# Side-chain swaps in a nanobody designed against a bacterial toxin

The target is a bacterial toxin with this sequence: MKFDFNHEKNEKIFLERGITFCDVIEAIADKGILLNFDNPNKEKYPNQKILIVNVNDYAYCVPYVIQEGDTWFLKTIYPSRKFKKLIGGQPDEKI

The starting nanobody, numbered sequentially along its chain, is: EVQLLESGGGEVQPGGSLRLSCAASGFTIDKHQMSWYRQAPGKQREWVSTIDRYGELFYAESVKGRFTISRDNAKNTLYLQMSSLRAEDTAVYYCATVFLIYSGDDPTLERYWGQGTLVTVKP

Predicted starting complex, target first:
Amino acid sequence: MKFDFNHEKNEKIFLERGITFCDVIEAIADKGILLNFDNPNKEKYPNQKILIVNVNDYAYCVPYVIQEGDTWFLKTIYPSRKFKKLIGGQPDEKI
Amino acid sequence: EVQLLESGGGEVQPGGSLRLSCAASGFTIDKHQMSWYRQAPGKQREWVSTIDRYGELFYAESVKGRFTISRDNAKNTLYLQMSSLRAEDTAVYYCATVFLIYSGDDPTLERYWGQGTLVTVKP
Repeated sequence: MKFDFNHEKNEKIFLERGITFCDVIEAIADKGILLNFDNPNKEKYPNQKILIVNVNDYAYCVPYVIQEGDTWFLKTIYPSRKFKKLIGGQPDEKI
Repeated sequence: EVQLLESGGGEVQPGGSLRLSCAASGFTIDKHQMSWYRQAPGKQREWVSTIDRYGELFYAESVKGRFTISRDNAKNTLYLQMSSLRAEDTAVYYCATVFLIYSGDDPTLERYWGQGTLVTVKP
């Protein structure tokens, strides 16, 4: 797959939250994804999926849609406390 | 009820190959994200590879081109085919999964780990 996004939206997110879609893409290449699932609000977002990504030890939700040519078009980025526990929970406490 | 059991670890020469297995019980792996992690002595656990619930494959840059993640849904087993092994690949390898369960508006997350299998690449 390839990633794409709206460049004006990217700048707005950077100004508001200090994060960019490029930060997300780099985090995926370095640390993978924490989760990928369908947006549960199928009425408003029938074709949208959500990536959960670890960027700088914080979990972010990244809604996206799949476009032609297996292009994953990233819609926005926002932080999530609910998914932060996917970054922890390693078996080091059991090791 | 959920169990993950890794096997296939052992000693191997540099440049050698191993295939790790993760037998799952209590759930069907084809509907869940499955991942491999590894931890070398005295180091933090690091991500190795993921197959998501849609079948998309992800690899850490350090293993890309050398490792292949796959699953056999009939055997409910996750695999990691490792080749061109190097000394820095020496670690305990862990299988992991994440459950996402919606109850109304709030998702419930449960994460399960196996006990690990040791891979030693001789110097």

All structures and outcomes described here are computed predictions, not laboratory measurements.

## Ile29→Leu and Glu56→Met

The first design swaps binder Ile29 in CDR1, which has no lasting target contact, for leucine, and Glu56 in CDR2 for methionine. Glu56 rests against target Trp72, close to the negative charge of target Asp70.

The pair is predicted to be helpful and becomes the parent sequence, the best so far and the basis for further swaps. Met56 keeps the contact with target Trp72, binder Tyr54 now also packs against target Asp38, and Leu29 stays off the interface. Relief of charge repulsion is the likeliest explanation, although neither swap is tested alone.

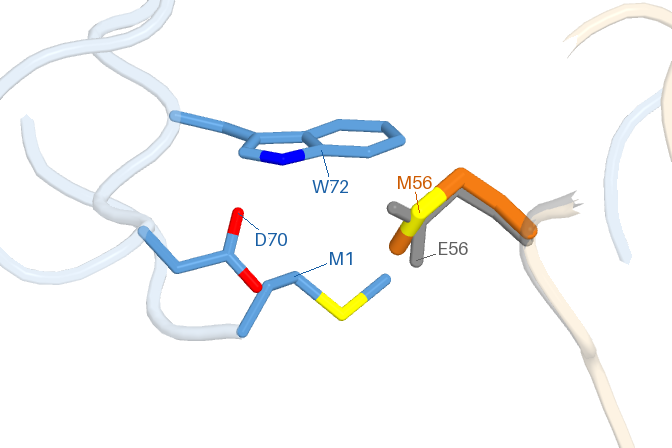
Glu56→Met, with the old side chain in gray, the new one in orange, and target Met1, Asp70 and Trp72 in blue. The close-ups each come from a single predicted structure, whose polar contacts are dashed; the text follows the consensus of the predictions, so the two can differ.

## Tyr54→Asp

Aspartate replaces binder Tyr54, a CDR2 residue that lies against target Asn36, Phe37, Asp38 and Lys49 and hydrogen-bonds to the backbone and side chain of Asp38.

The predicted loss is large. Asp54 forms a salt bridge with target Lys49, but the tyrosine's other contacts vanish, and binder Arg53 lets go of target Asn36 and Phe37. A charge pair, even with new contacts elsewhere, apparently cannot replace a broad ring that both packs and hydrogen-bonds.

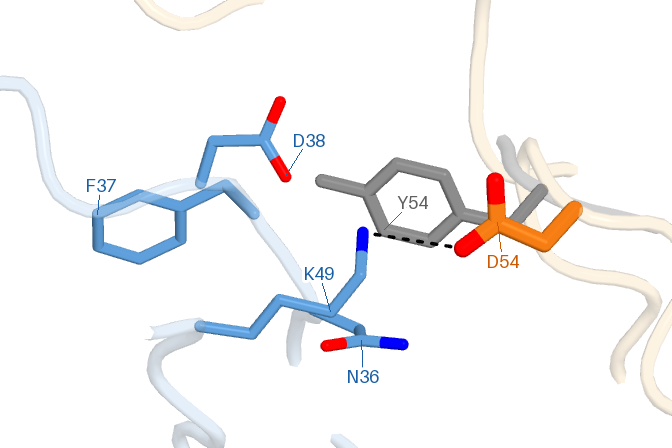
Tyr54→Asp beside target Asn36, Phe37, Asp38 and Lys49.

## Met56→Gly

This design removes the side chain of binder Met56, which leans on target Trp72.

The swap is predicted to be harmless, but it brings no gain and methionine stays. Gly56 makes no sustained contact, so packing here seems to contribute little. This supports the idea that shedding the negative charge matters more than acquiring methionine.

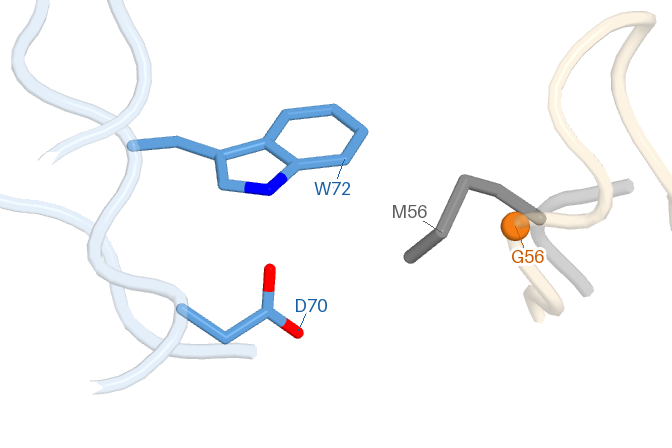
Met56→Gly near target Asp70 and Trp72.

## Arg53→Ile and Tyr54→Phe

Two CDR2 neighbours change together. Binder Arg53, which hydrogen-bonds to the backbone of target Asn36 and rests on target Phe37, becomes isoleucine, while Tyr54, bonded to target Asp38, loses its hydroxyl.

The design ranks far lower, and the nanobody can no longer be placed reliably on the toxin. Both swaps remove hydrogen-bonding groups that may fix the loop in position, but their shares cannot be separated.

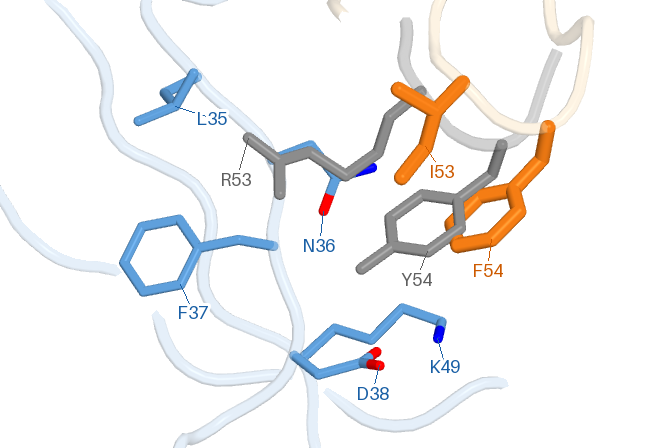
Arg53→Ile and Tyr54→Phe laid onto the parent's pose, with target Leu35 to Asp38 and Lys49.

## Thr50→Leu

Binder Thr50 in CDR2 only grazes target Ile33. Leucine puts a larger, nonpolar side chain there.

The predicted effect is negative. Leu50 does pack against target Ile33, but binder Trp47 loses contact with target Asp30, and binder Arg53 loses its bond to the backbone of target Asn36. The added bulk probably nudges the surfaces apart, making a local contact at the expense of others.

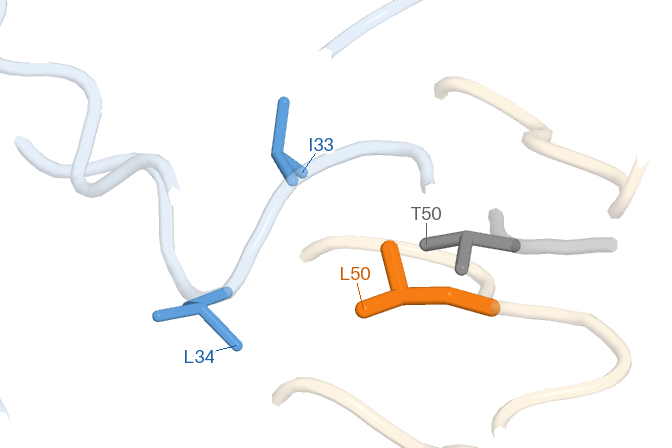
Thr50→Leu facing target Ile33 and Leu34.

## Leu109→Ile

In CDR3, binder Leu109 sits against Phe83 and Leu86 of a target helix. Here it becomes its isomer, isoleucine.

The ranking is essentially unchanged, and the parent sequence keeps leucine. Ile109 retains those contacts, adds target Lys82 and Lys85, and hydrogen-bonds through its backbone to Lys85. The contacts do not explain why this broader footprint earns nothing.

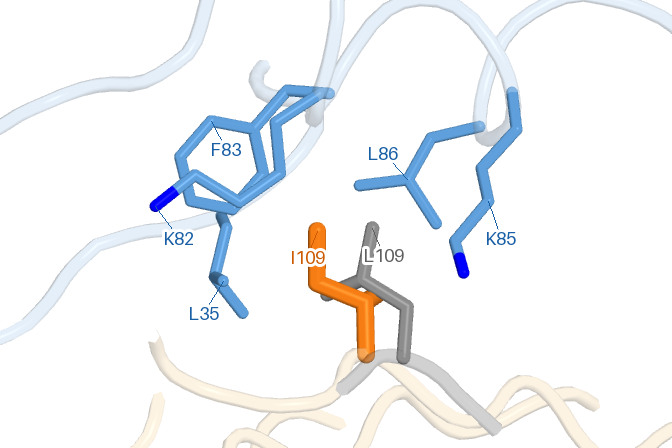
Leu109→Ile with target Leu35, Lys82, Phe83, Lys85 and Leu86.

## Tyr102→Phe and Arg111→His

Binder Tyr102, a CDR3 residue touching target Pro40, becomes phenylalanine. In the same loop, histidine replaces Arg111, which lies along target Leu86 and hydrogen-bonds to its backbone.

This design underperforms in silico. Phe102 has no stable partner, and His111 merely brushes target Leu86 and Gly89. Binder Arg53 also parts from target Phe37, and binder Val98 from target Leu86. Looser packing plausibly accounts for the loss, and either swap could cause it.

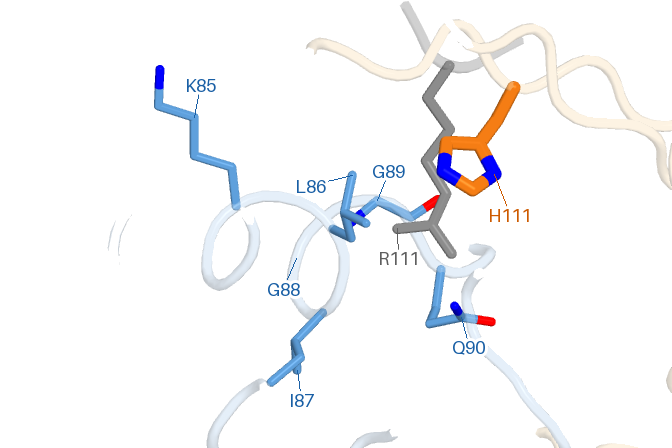
Arg111→His alongside target Lys85 to Gln90.

## Val98→Phe and Leu100→Tyr

Aromatic rings replace two aliphatic side chains in CDR3. Binder Val98 contacts target Leu35 and Leu86, and binder Leu100 contacts target Leu35, Phe37 and Phe83.

A large predicted loss follows, with no dependable binding geometry. The original residues meet a hydrophobic patch formed by a target strand and helix, where there is probably too little room for one or both rings.

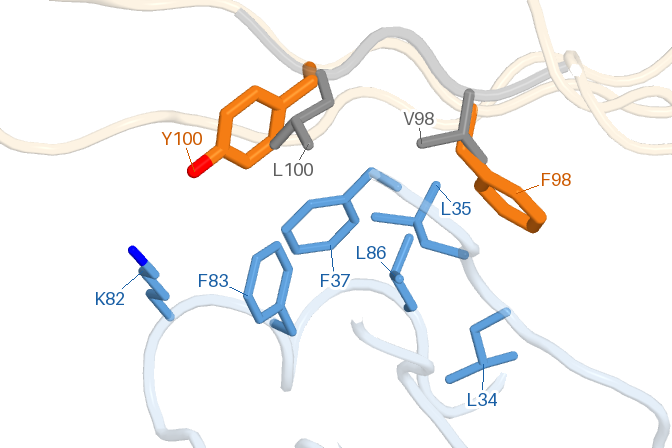
Val98→Phe and Leu100→Tyr with target Leu35, Phe37, Phe83 and Leu86.

## Phe58→Tyr and Asp106→Ile

Binder Phe58 in CDR2, nestled among target Met1, Ile28, Ile33 and Trp72, gains a hydroxyl. Binder Asp106 in CDR3, which forms a salt bridge with target Lys82, becomes isoleucine.

The combination is predicted to be very harmful, and the arrangement of the complex becomes uncertain. Placing a polar group in a nonpolar pocket could be costly, as could removing the charge pair; this design does not distinguish them.

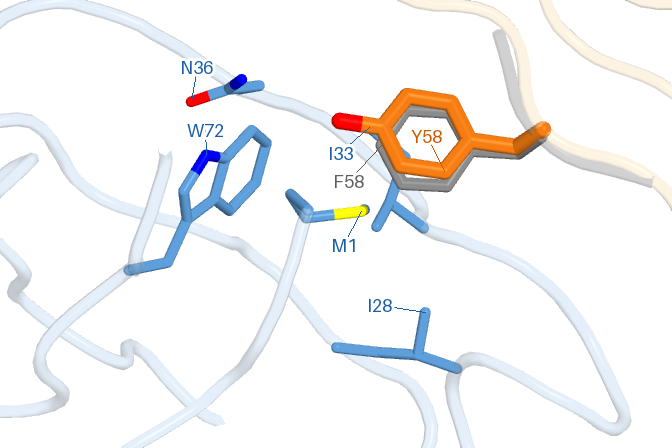
Phe58→Tyr laid onto the parent's pose, among target Met1, Ile28, Ile33, Asn36 and Trp72.

## Tyr54→Asn

Asparagine, small and neutral, takes the place of binder Tyr54, whose contacts span target Asn36 to Asp38 and Lys49.

The design ranks far below the parent sequence and yields no trustworthy pose. Since aspartate also fares badly, the shared problem is more likely the missing reach and surface of tyrosine than an unwanted charge.

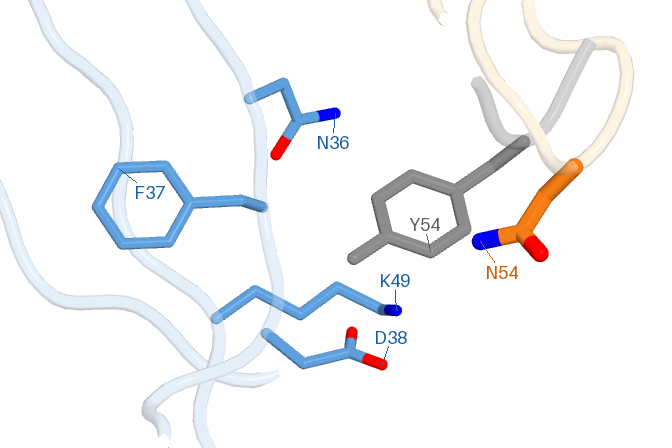
Tyr54→Asn with target Asn36, Phe37, Asp38 and Lys49.

## Arg53→His

Binder Arg53, the partner of target Phe37 and the Asn36 backbone, is swapped on its own for histidine.

The predicted effect is strongly negative, leaving the nanobody's position unresolved. This isolates Arg53 as important in its own right. A short, mostly neutral ring presumably cannot lie along the target's phenylalanine while also reaching its backbone.

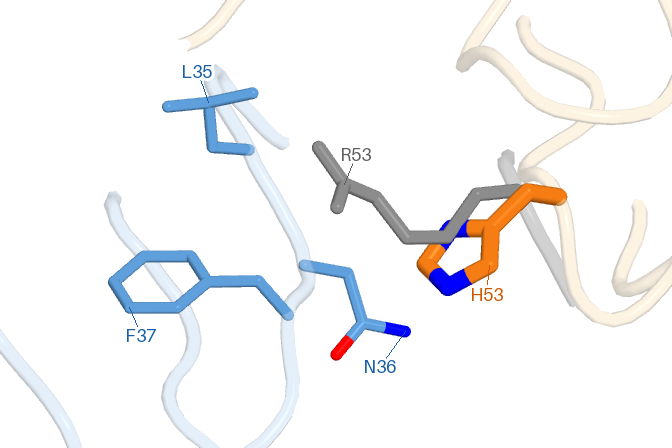
Arg53→His next to target Leu35, Asn36 and Phe37.

## Leu100→Ile

Binder Leu100 touches target Leu35, Phe37 and Phe83. Isoleucine keeps its size and hydrophobicity but branches closer to the backbone.

The result is a large predicted loss. Ile100 still meets target Leu35 and Phe37 but no longer reaches Phe83. That contact alone may not explain so steep a fall, but the site appears to select for shape as well as hydrophobicity.

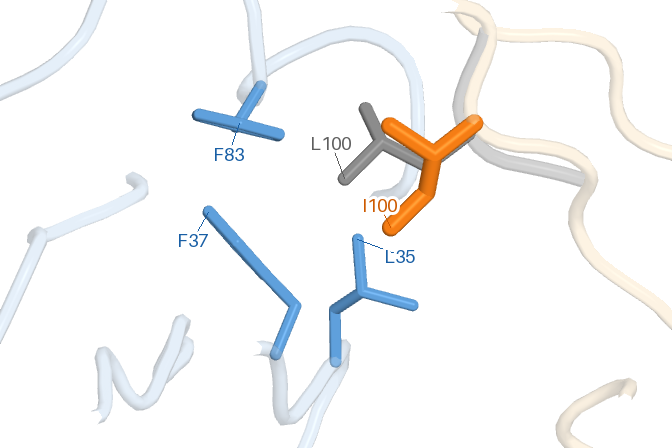
Leu100→Ile against target Leu35, Phe37 and Phe83.

## Arg53→Ile and Tyr54→Trp

Binder Arg53 and Tyr54, which together hold target Asn36 to Asp38, become isoleucine and tryptophan.

In silico the pair underperforms badly, and no well-defined complex emerges. The result says little about tryptophan itself, because losing Arg53 could be enough, as the histidine swap suggests.

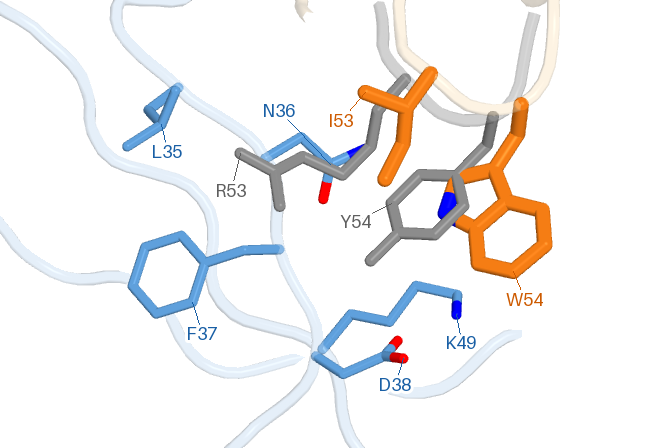
Arg53→Ile and Tyr54→Trp laid onto the parent's pose, with target Leu35 to Asp38 and Lys49.

## Tyr54→Ile and Leu100→Tyr

Isoleucine replaces binder Tyr54, the partner of target Asp38 and its neighbours, while tyrosine replaces binder Leu100 on target Leu35, Phe37 and Phe83.

This design ranks far lower. The nanobody is modelled in a different pose, with Ile54 on target Glu26, and Tyr100 hydrogen-bonded to target Asn10 and lying against target Phe14 and Thr20. These contacts probably reflect a poor fallback once both loops lose their original fit.

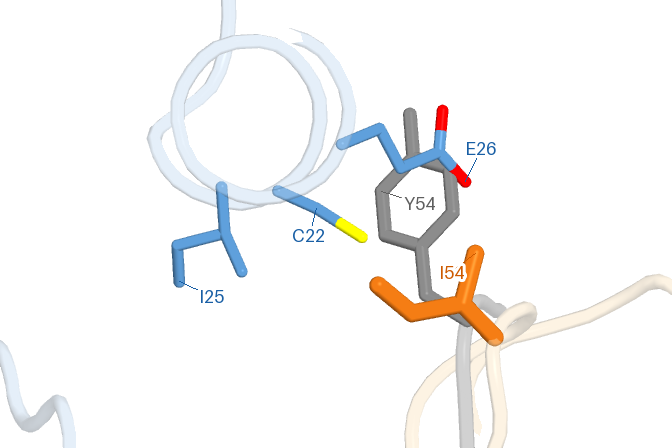
Tyr54→Ile with the parent laid onto the variant's pose, near target Cys22, Ile25 and Glu26.

## Arg53→Val and Arg111→Phe

Two binder arginines become nonpolar. Each hydrogen-bonds to the target backbone, Arg53 at target Asn36 and Arg111 at target Leu86.

Together the swaps are predicted to be very harmful. Val53 scarcely reaches target Asn36, while Phe111 rests on target Lys85 and Leu86 without the hydrogen bond. Binder Tyr54 stops packing against target Asp38, and binder Val98 against target Leu35. Position 53 is the likelier cause, given its other variants, though Phe111 may contribute.

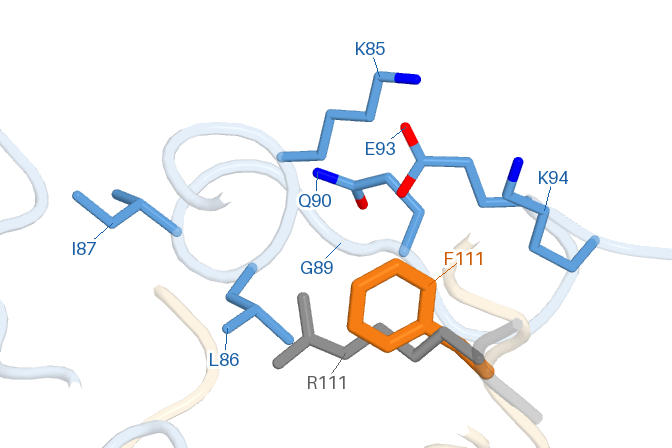
Arg111→Phe with target residues including Lys85, Leu86, Gly89 and Gln90.

## Leu109→Pro

Proline replaces binder Leu109, the CDR3 residue lying on target Phe83 and Leu86.

The design outperforms the parent sequence in silico and takes its place. Pro109 contacts target Lys82, Phe83, Lys85 and Leu86, its backbone hydrogen-bonds to Lys85, and binder Pro107 now reaches target Phe37. Isoleucine makes the same direct contacts without a gain, so the benefit may come from proline restraining the loop in a suitable shape.

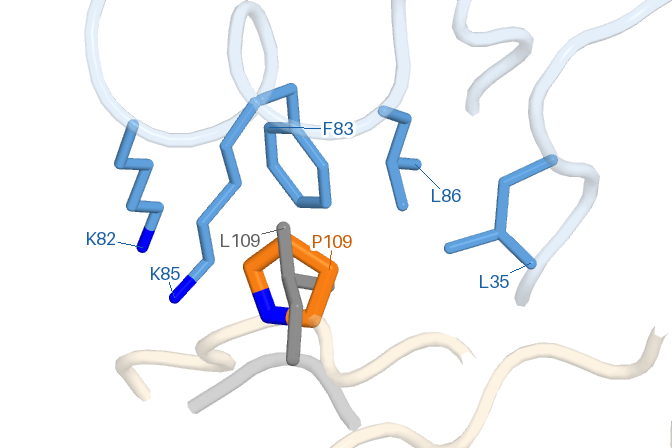
Leu109→Pro with target Leu35, Lys82, Phe83, Lys85 and Leu86.

## Asp52→Phe and Tyr102→Trp

Binder Asp52 in CDR2, which touches and hydrogen-bonds to target Asn36, becomes phenylalanine. Binder Tyr102, now only skimming target Phe37, Asp38 and Pro40, becomes tryptophan.

The predicted loss is large. Phe52 packs against target Ile33 and Asn36, and Trp102 against target Phe37 and Pro40. However, the aspartate's hydrogen bond is gone, binder Arg53 leaves target Phe37, and binder Tyr54 leaves target Asn36 and Phe37. One or both rings seem to displace more valuable contacts than they supply.

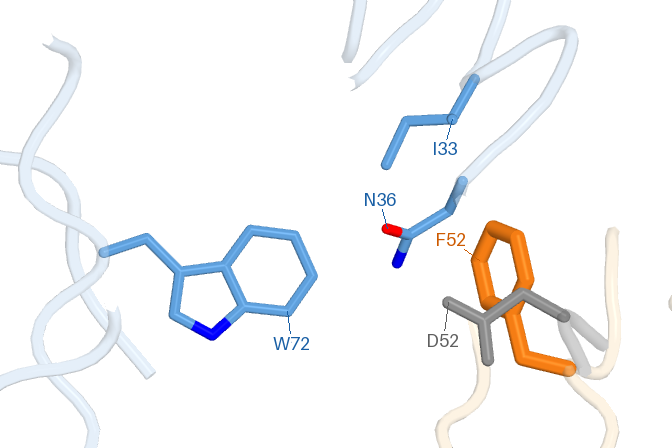
Asp52→Phe beside target Ile33, Asn36 and Trp72.

## Met56→Asn and Arg111→Gln

Neutral amides replace binder Met56, now touching target Met1 and Trp72, and binder Arg111, which lies on target Leu86 and hydrogen-bonds to the target backbone at Leu86 and Gly88.

The predicted effect is positive, and both swaps are kept. Asn56 retains target Trp72 and Gln111 retains target Leu86, but the arginine's hydrogen bonds disappear, so the contacts do not explain the gain. Removing a positive charge near target Lys85 might help, though neither swap can be credited alone.

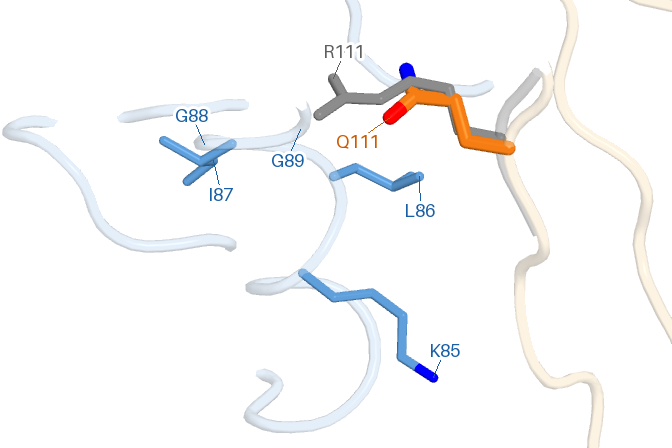
Arg111→Gln alongside target Lys85 to Gly89.

## Ile29→Leu, Glu56→Asn, Leu109→Pro and Arg111→Gln together

This last design is the best overall. It ranks far higher than the starting nanobody, and its interface is predicted with confidence.

Its sequence is: EVQLLESGGGEVQPGGSLRLSCAASGFTLDKHQMSWYRQAPGKQREWVSTIDRYGNLFYAESVKGRFTISRDNAKNTLYLQMSSLRAEDTAVYYCATVFLIYSGDDPTPEQYWGQGTLVTVKP

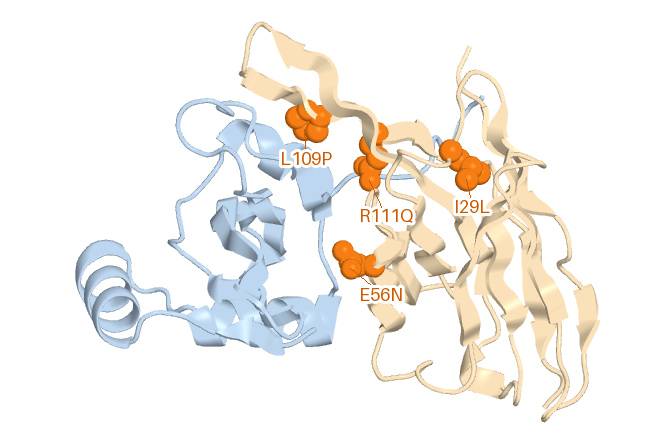
The whole final complex, with the target in pale blue, the binder in pale orange and the side chains that differ from the start as orange spheres.

## What this target wants from a binder

Along target Asn36 to Asp38, the predictions favor CDR2 side chains that combine packing with hydrogen bonding. Binder Arg53 and Tyr54 are the clearest cases, since every design replacing either ranks far lower. Binder Asp52 bonds to the same stretch, although it is changed only in a pair.

On the hydrophobic patch of target Leu35, Phe37, Phe83 and Leu86, they favor closely fitting aliphatic residues: leucine specifically at binder position 100, proline at 109 and probably valine at 98. Binder Phe58 in its nonpolar pocket and the salt bridge from binder Asp106 to target Lys82 also look worth keeping, on joint evidence. Binder Gln33 and framework residues Arg45, Trp47, Tyr94 and Trp113 extend the modelled interface but remain untested.

Binder position 56 accepts varied uncharged residues, and position 111 can do without arginine's hydrogen bonds when it holds glutamine. The predictions argue against a bulky leucine at binder position 50 and, less directly, against a negative charge near target Asp70 or aromatic rings at binder positions 52, 98 and 100. Throughout, they favor preserving the fit of CDR2 and CDR3 over adding contacts through bulk.